Q: The target is the Exiguobacterium CxxH/CxxC protein, BA_5709 family: MKKRRRFFFKEEKAVEKKVCKEHVEIALDIIVDETGEYPLLEELSTSGQVKCEFCDADATYVVSSKK

The starting antibody Fv, with heavy (HC) and light (LC) chains each numbered sequentially: VH: QVQLQESGPGLVKPSETLSLTCTVSGGSFSSSLREFGWIRQPPGKGLEWIGSILLSGTTYYNPSLKSRVTISVDTSKNQFSLKMNSMTAADTAVYYCARGIFYESVSSGGGLGLWFRYWGQGTLVTVSS VL: QSALTQPPSVSGAPGQRVAISCTGSSAYIGAGTAIHWYQQLPRTAPKLLIYGSSLRASGVPDRFSGSQSGTSASLVITGLQPEDEADYFCQSFNDSTRVSVFGTGTKVTVL

Co-folded model of the target and the binder:
Amino acid sequence: MKKRRRFFFKEEKAVEKKVCKEHVEIALDIIVDETGEYPLLEELSTSGQVKCEFCDADATYVVSSKK
Amino acid sequence: QVQLQESGPGLVKPSETLSLTCTVSGGSFSSSLREFGWIRQPPGKGLEWIGSILLSGTTYYNPSLKSRVTISVDTSKNQFSLKMNSMTAADTAVYYCARGIFYESVSSGGGLGLWFRYWGQGTLVTVSS
Amino acid sequence: QSALTQPPSVSGAPGQRVAISCTGSSAYIGAGTAIHWYQQLPRTAPKLLIYGSSLRASGVPDRFSGSQSGTSASLVITGLQPEDEADYFCQSFNDSTRVSVFGTGTKVTVL
Repeated sequence: MKKRRRFFFKEEKAVEKKVCKEHVEIALDIIVDETGEYPLLEELSTSGQVKCEFCDADATYVVSSKK
Repeated sequence: QVQLQESGPGLVKPSETLSLTCTVSGGSFSSSLREFGWIRQPPGKGLEWIGSILLSGTTYYNPSLKSRVTISVDTSKNQFSLKMNSMTAADTAVYYCARGIFYESVSSGGGLGLWFRYWGQGTLVTVSS
Repeated sequence: QSALTQPPSVSGAPGQRVAISCTGSSAYIGAGTAIHWYQQLPRTAPKLLIYGSSLRASGVPDRFSGSQSGTSASLVITGLQPEDEADYFCQSFNDSTRVSVFGTGTKVTVL
């Protein structure tokens, strides 16, 4: 017999933040707070296509919750 | 902003137990993966990691100190604490509390990185008769 | 347990370049580990400079840079300033044991 689980009106699973080098550290902290998971750090292979979420610089990293 | 403040006695007698508390403010204290540490620095010497605690209560200790150290957390008060037994003059140091930031690398070799981003101001503990 | 070795001191004139090495066994450097760097000004708490071997902490000037190759890491200060006179520590974290280790420390003197 399966255990019944209740979710409130919101479920957070994967979160992704694209950031410049200056904002990697704060993004790491935010991912832990939002997801409760170890954040993953990956260098973007195609820099310059999107802007950092926290400033006007090009994003060069992605910080995410687990895959 | 995350702020940490050590509190506790500045003077401890030999053979007695040091008890320090770190109060954390200005940040989330709810994730079980949050890691906090105690680091000390004897006068004129380098930094020595004593141990760390996750908000889950899981602890990790410096092997050279493990037999004398207990770190605990009280999430209701946003505090974590250090107890160190059997203090000697060699334990005279500035004691810091700190909060870690971590990530898992996706690249080849993968692994968990941890550094101490936020530090308390430190408190001098002198062990003397 | 200091498994990370740094030179005890380095010096340079204002405007010069200095480099600080951090070396150790593969248990502490190079086995999927990153090296972090701290500056400690006299009578103050350590301040994070570099994390993940090469990423600068927020507010750290770009004249500070870090790198890692094999079992060695390096902190480089270019354009040396009088306020850079401090102690510098490297640090690693072993994710298998969850043990953190600080390097032996380097005093930077500005001539």

A: All structures and binding outcomes here are computed predictions, not measurements.

Q: The first round is HC E to F at position 104 and Y to S at 118. E104 makes backbone hydrogen bonds with target P39 and L41; Y118 grazes target D29. Briefly, the effect on binding?

A: Predicted to impair it, so the start remains the running best. F104 loses those bonds and S118 makes no steady contact. Disrupted backbone pairing may be the cost.

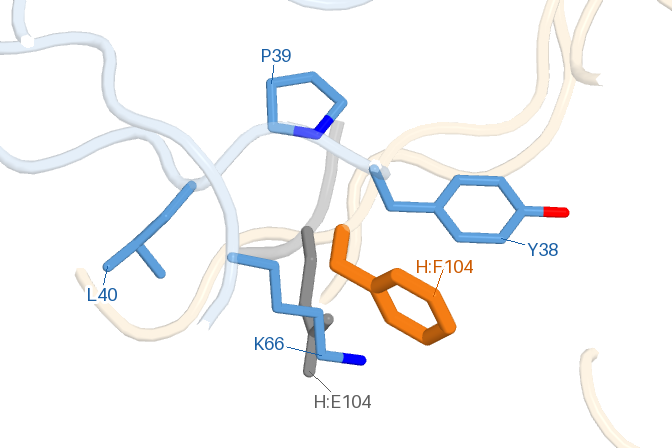
HC E to F at 104 beside target Y38, P39 and L40, with old side chain gray, new orange and target blue. Dashes in these pictures mark polar contacts in a single prediction; some don't hold up in repeat predictions, and the text doesn't count them.

Q: Next, HC R to Y at position 34 and R to N at 99. Both arginines salt-bridge target D29, and R34 also D33. True or false: binding weakens?

A: True, it is predicted to be far weaker, with no reliable pose. These acidic residues probably need positive partners.

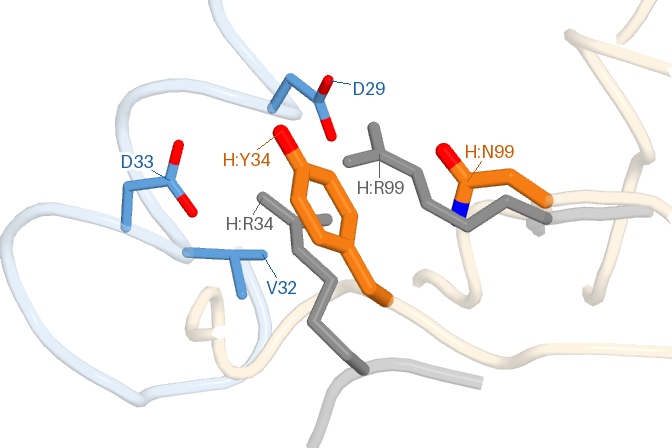
HC R to Y at 34 and R to N at 99, overlaid on the earlier pose, near target D29 and D33.

Q: HC S105 brushes target L41, and LC A57 target E25. How does affinity change with S to W at position 105 and A to Y at 57?

A: Predicted affinity falls. Both rings pack against those same residues, while HC S28 loses its hydrogen bond to target D33. The contacts offer no clear explanation.

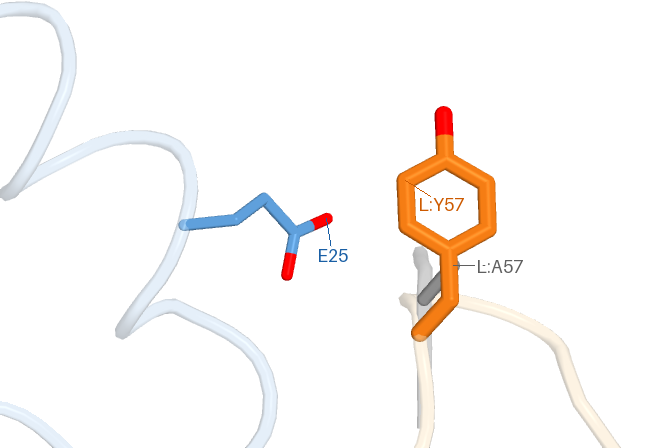
LC A to Y at 57 beside target E25.

Q: LC Y51 rests on target V24 and E25, and LC L55 on target K21 and Y61. With Y to V at position 51 and L to E at 55, is the complex more or less stable?

A: Far less stable, as modelled, and the pose is uncertain. Valine probably cannot replace the ring's packing or its hydrogen bond to E25's backbone.

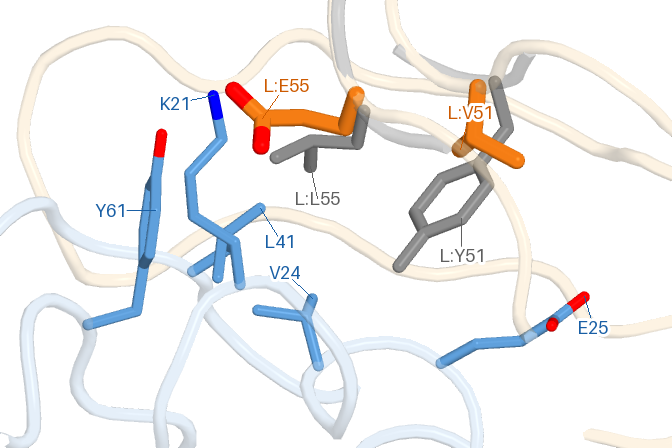
LC Y to V at 51 and L to E at 55, overlaid on the earlier pose, near target V24, E25 and Y61.

Q: HC F102 contacts target V32, Y38 and P39; HC Y103 contacts target L28 and L41. Is binding better after F to Y at position 102 and Y to F at 103?

A: No, it is predicted to be far worse, without a trustworthy pose. Only hydroxyls change; perhaps one at 102 suits its largely nonpolar surroundings poorly.

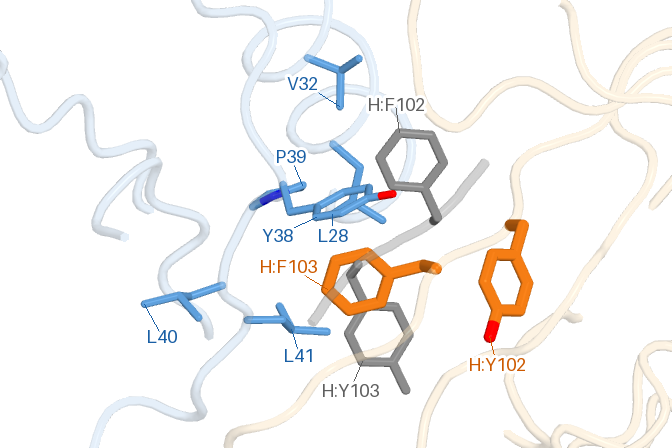
HC F to Y at 102 and Y to F at 103 near target L28, Y38 and L41.

Q: What about HC R to L at position 99, which bridges target D29, with LC L to E at 55, which touches target K21 and Y61?

A: They impair predicted binding. The bridge disappears, and E55 hydrogen-bonds to Y61 but sits near negatively charged target E43. A pose survives, hinting that losing LC Y51 mattered earlier.

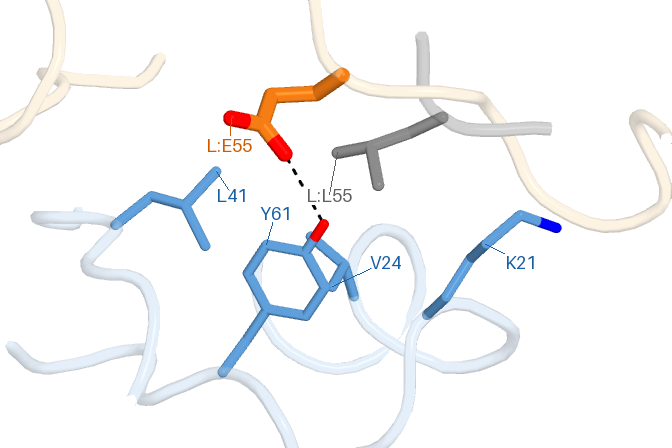
LC L to E at 55 near target K21 and Y61.

Q: HC S31 skims target V32 and G36; HC V106 bonds backbone to backbone with target L41. True or false: S to Y at position 31 and V to P at 106 weaken binding?

A: True, in the prediction. Y31 packs against G36, but P106 loses the backbone bond, plausibly because proline has no amide hydrogen.

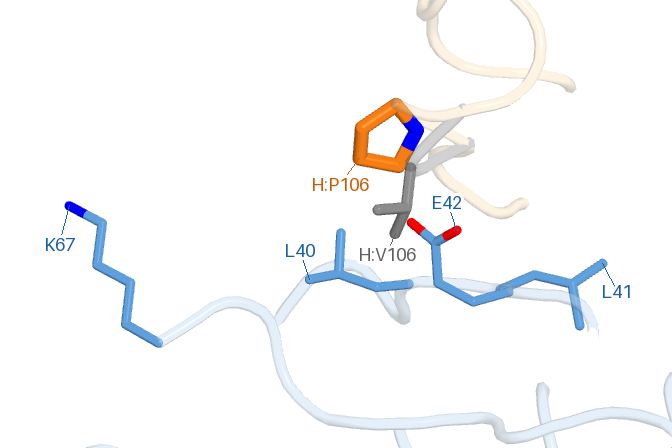
HC V to P at 106 beside target L40, L41 and E42.

Q: HC R117 salt-bridges target E25; LC S58 grazes target E22 and E25. What follows R to N at position 117 and S to D at 58?

A: Predicted affinity falls steeply, and no dependable pose emerges. Removing positive charge while adding negative charge probably disfavors this acidic patch.

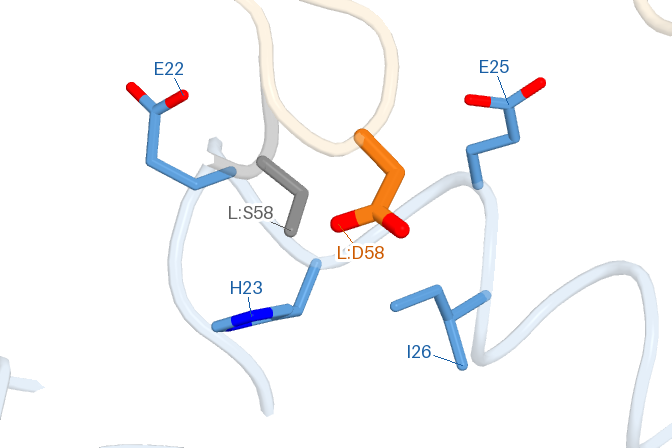
LC S to D at 58 near target E22 and E25.

Q: With HC R to L at position 99, target D29's partner, and Y to L at 103, against target L28 and L41, is the complex more or less stable?

A: Less stable, by prediction. L103 keeps both contacts and adds target P39 and L40, but the D29 bridge goes. Every round removing R99 does worse, suggesting its charge matters.

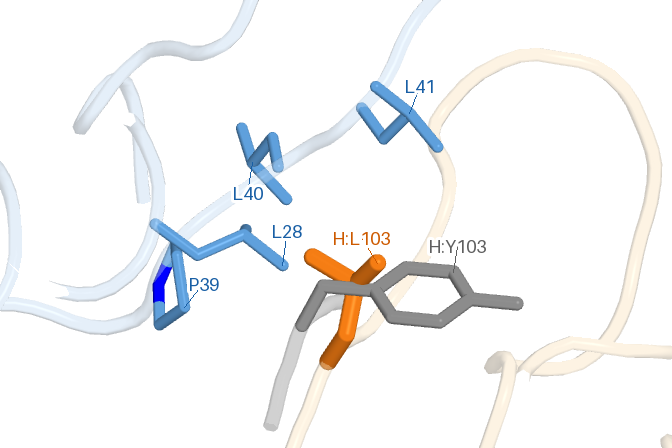
HC Y to L at 103 among target L28, P39, L40 and L41.

Q: HC F102 lies against target V32, Y38 and P39; LC R98 hydrogen-bonds to that Y38. Is binding better after F to L at position 102 and R to N at 98?

A: Not better; predicted binding is about unchanged, so the start still stands. L102 retains only Y38, while N98 bonds to target K2 and R4, perhaps compensating.

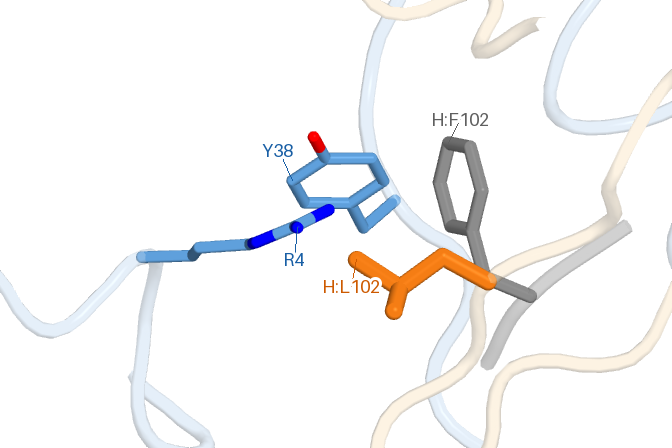
HC F to L at 102 near target R4 and Y38, with the old binder overlaid on the new pose.

Q: Now HC Y to F at position 103, touching target L28 and L41, and W to A at 115, which touches L28 and hydrogen-bonds to target E25. The effect on binding?

A: Predicted to improve it, making this the running best. F103 keeps its hydrophobic contacts, A115 has no lasting contact, and LC Y51 gains a hydrogen bond to E25. Neither edit is isolated, but F103's fit here casts suspicion on HC Y102 earlier.

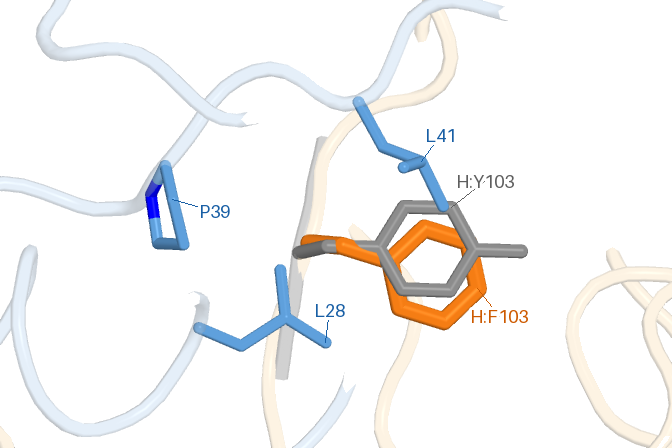
HC Y to F at 103 beside target L28, P39 and L41.

Q: HC S28 hydrogen-bonds to target D33; HC L33 covers target G36, E37 and Y38. True or false: S to A at position 28 and L to K at 33 weaken binding?

A: False; predicted binding barely shifts, and neither is kept. A28 loses its bond, while K33 bonds to G36's backbone and still touches Y38, possibly an even trade.

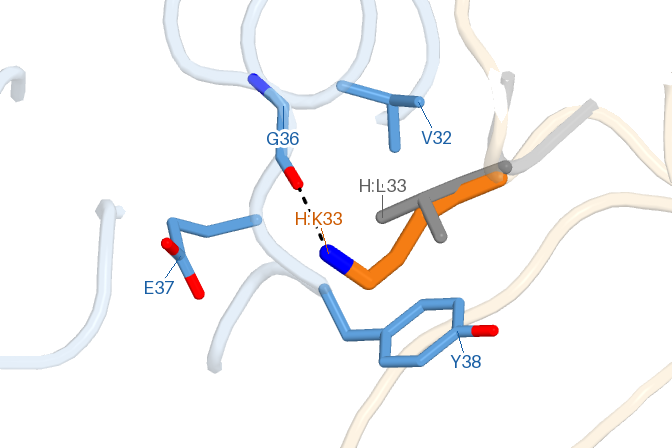
HC L to K at 33 beside target G36, E37 and Y38.

Q: HC F102 now touches just target Y38; HC E104 pairs with the target backbone and salt-bridges target K66. How does affinity respond to F to V at position 102 and E to Y at 104?

A: Predicted affinity rises, and both join the running best. V102 still touches Y38. Y104 trades the bridge for packing on target Y38 and K67, and preserves the backbone pairing that F104 lost. A ring may help only with that pairing intact.

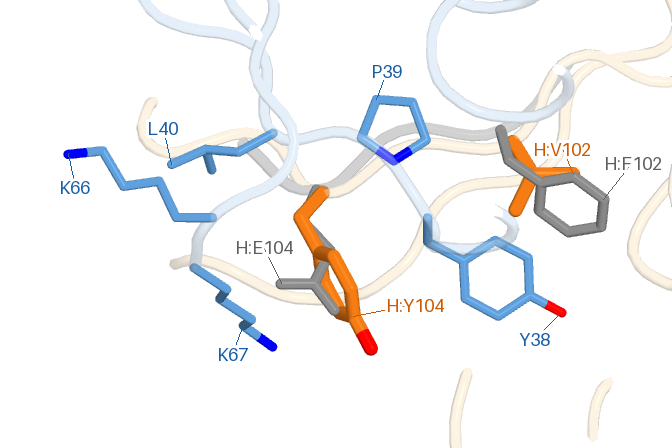
HC F to V at 102 and E to Y at 104 near target Y38, K66 and K67.

Q: LC L55 touches target V24 and Y61; LC A57 brushes target E25. Would L to Y at position 55 and A to Y at 57 make the complex more or less stable?

A: About equally stable in the model, so neither carries forward. Y55 packs on target L41 and Y61, and Y57 on E25, but HC R117's salt bridge shifts from E25 to target D29. Gains and losses may cancel.

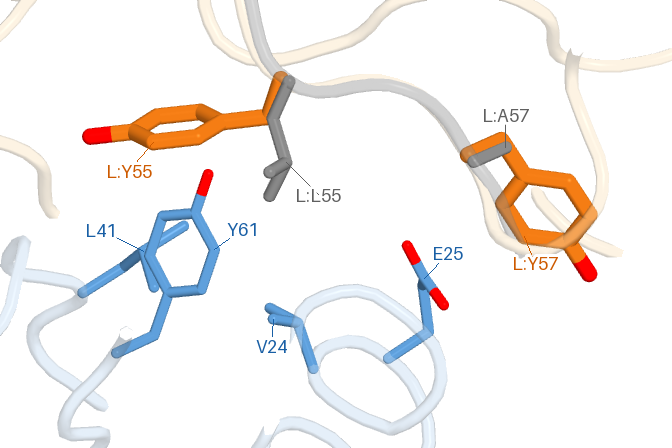
LC L to Y at 55 and A to Y at 57 near target E25, L41 and Y61.

Q: Neither HC G100 nor HC S108 steadily touches the target. Is binding better after G to D at position 100 and S to F at 108?

A: Better, yes, as predicted, and both enter the running best. F108 lies across target L41, E42, E43 and Y61, while D100 only grazes target D29. The newly covered surface probably helps, though the edits are not separated.

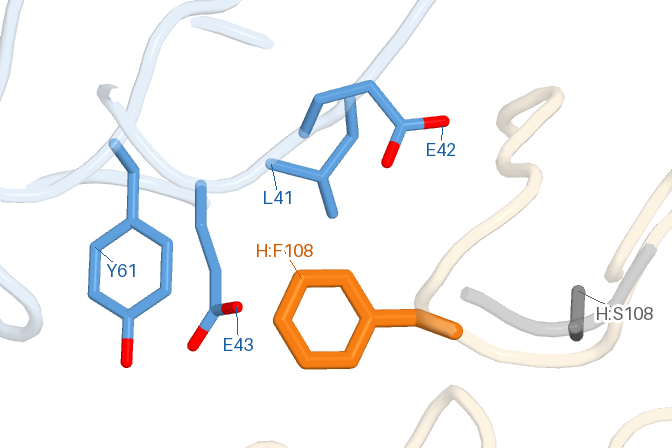
HC S to F at 108 against target L41, E42, E43 and Y61.

Q: HC Y104 packs on target Y38 and K67; LC R98 hydrogen-bonds to that Y38. What do Y to M at position 104 and R to H at 98 do to binding?

A: Little predicted effect, and neither is retained. H98 loses its contact, but M104 keeps Y38 and the backbone pairing, which may matter more than the ring.

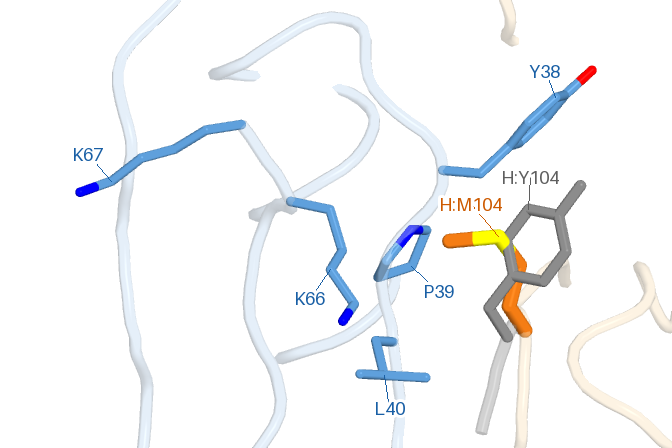
HC Y to M at 104 near target Y38, P39 and L40.

Q: Which design is best overall?

A: The one with HC D100, V102, F103, Y104, F108 and A115, predicted to bind far better than the start: VH: QVQLQESGPGLVKPSETLSLTCTVSGGSFSSSLREFGWIRQPPGKGLEWIGSILLSGTTYYNPSLKSRVTISVDTSKNQFSLKMNSMTAADTAVYYCARDIVFYSVSFGGGLGLAFRYWGQGTLVTVSS VL: QSALTQPPSVSGAPGQRVAISCTGSSAYIGAGTAIHWYQQLPRTAPKLLIYGSSLRASGVPDRFSGSQSGTSASLVITGLQPEDEADYFCQSFNDSTRVSVFGTGTKVTVL

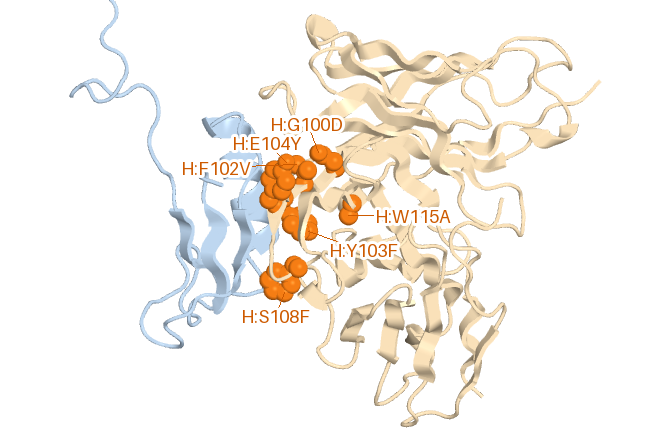
The final complex, target pale blue and binder pale orange, with changed side chains as orange spheres.

Q: What does this target want from a binder?

A: The predictions favor arginines at HC 34 and 99 facing target D29 and D33, and tyrosine at LC 51 against target V24 and E25. They favor a CDR-H3 loop pairing its backbone with target P39 to E42, with a nonpolar residue at HC 102 on target Y38, phenylalanine at 103 on target L28 and L41, tyrosine or methionine at 104, and phenylalanine at 108 reaching target Y61.

Judging from paired edits, they disfavor removing arginine from HC 34, 99 or 117, acids at LC 55 or 58, tyrosine at HC 102, and proline at HC 106.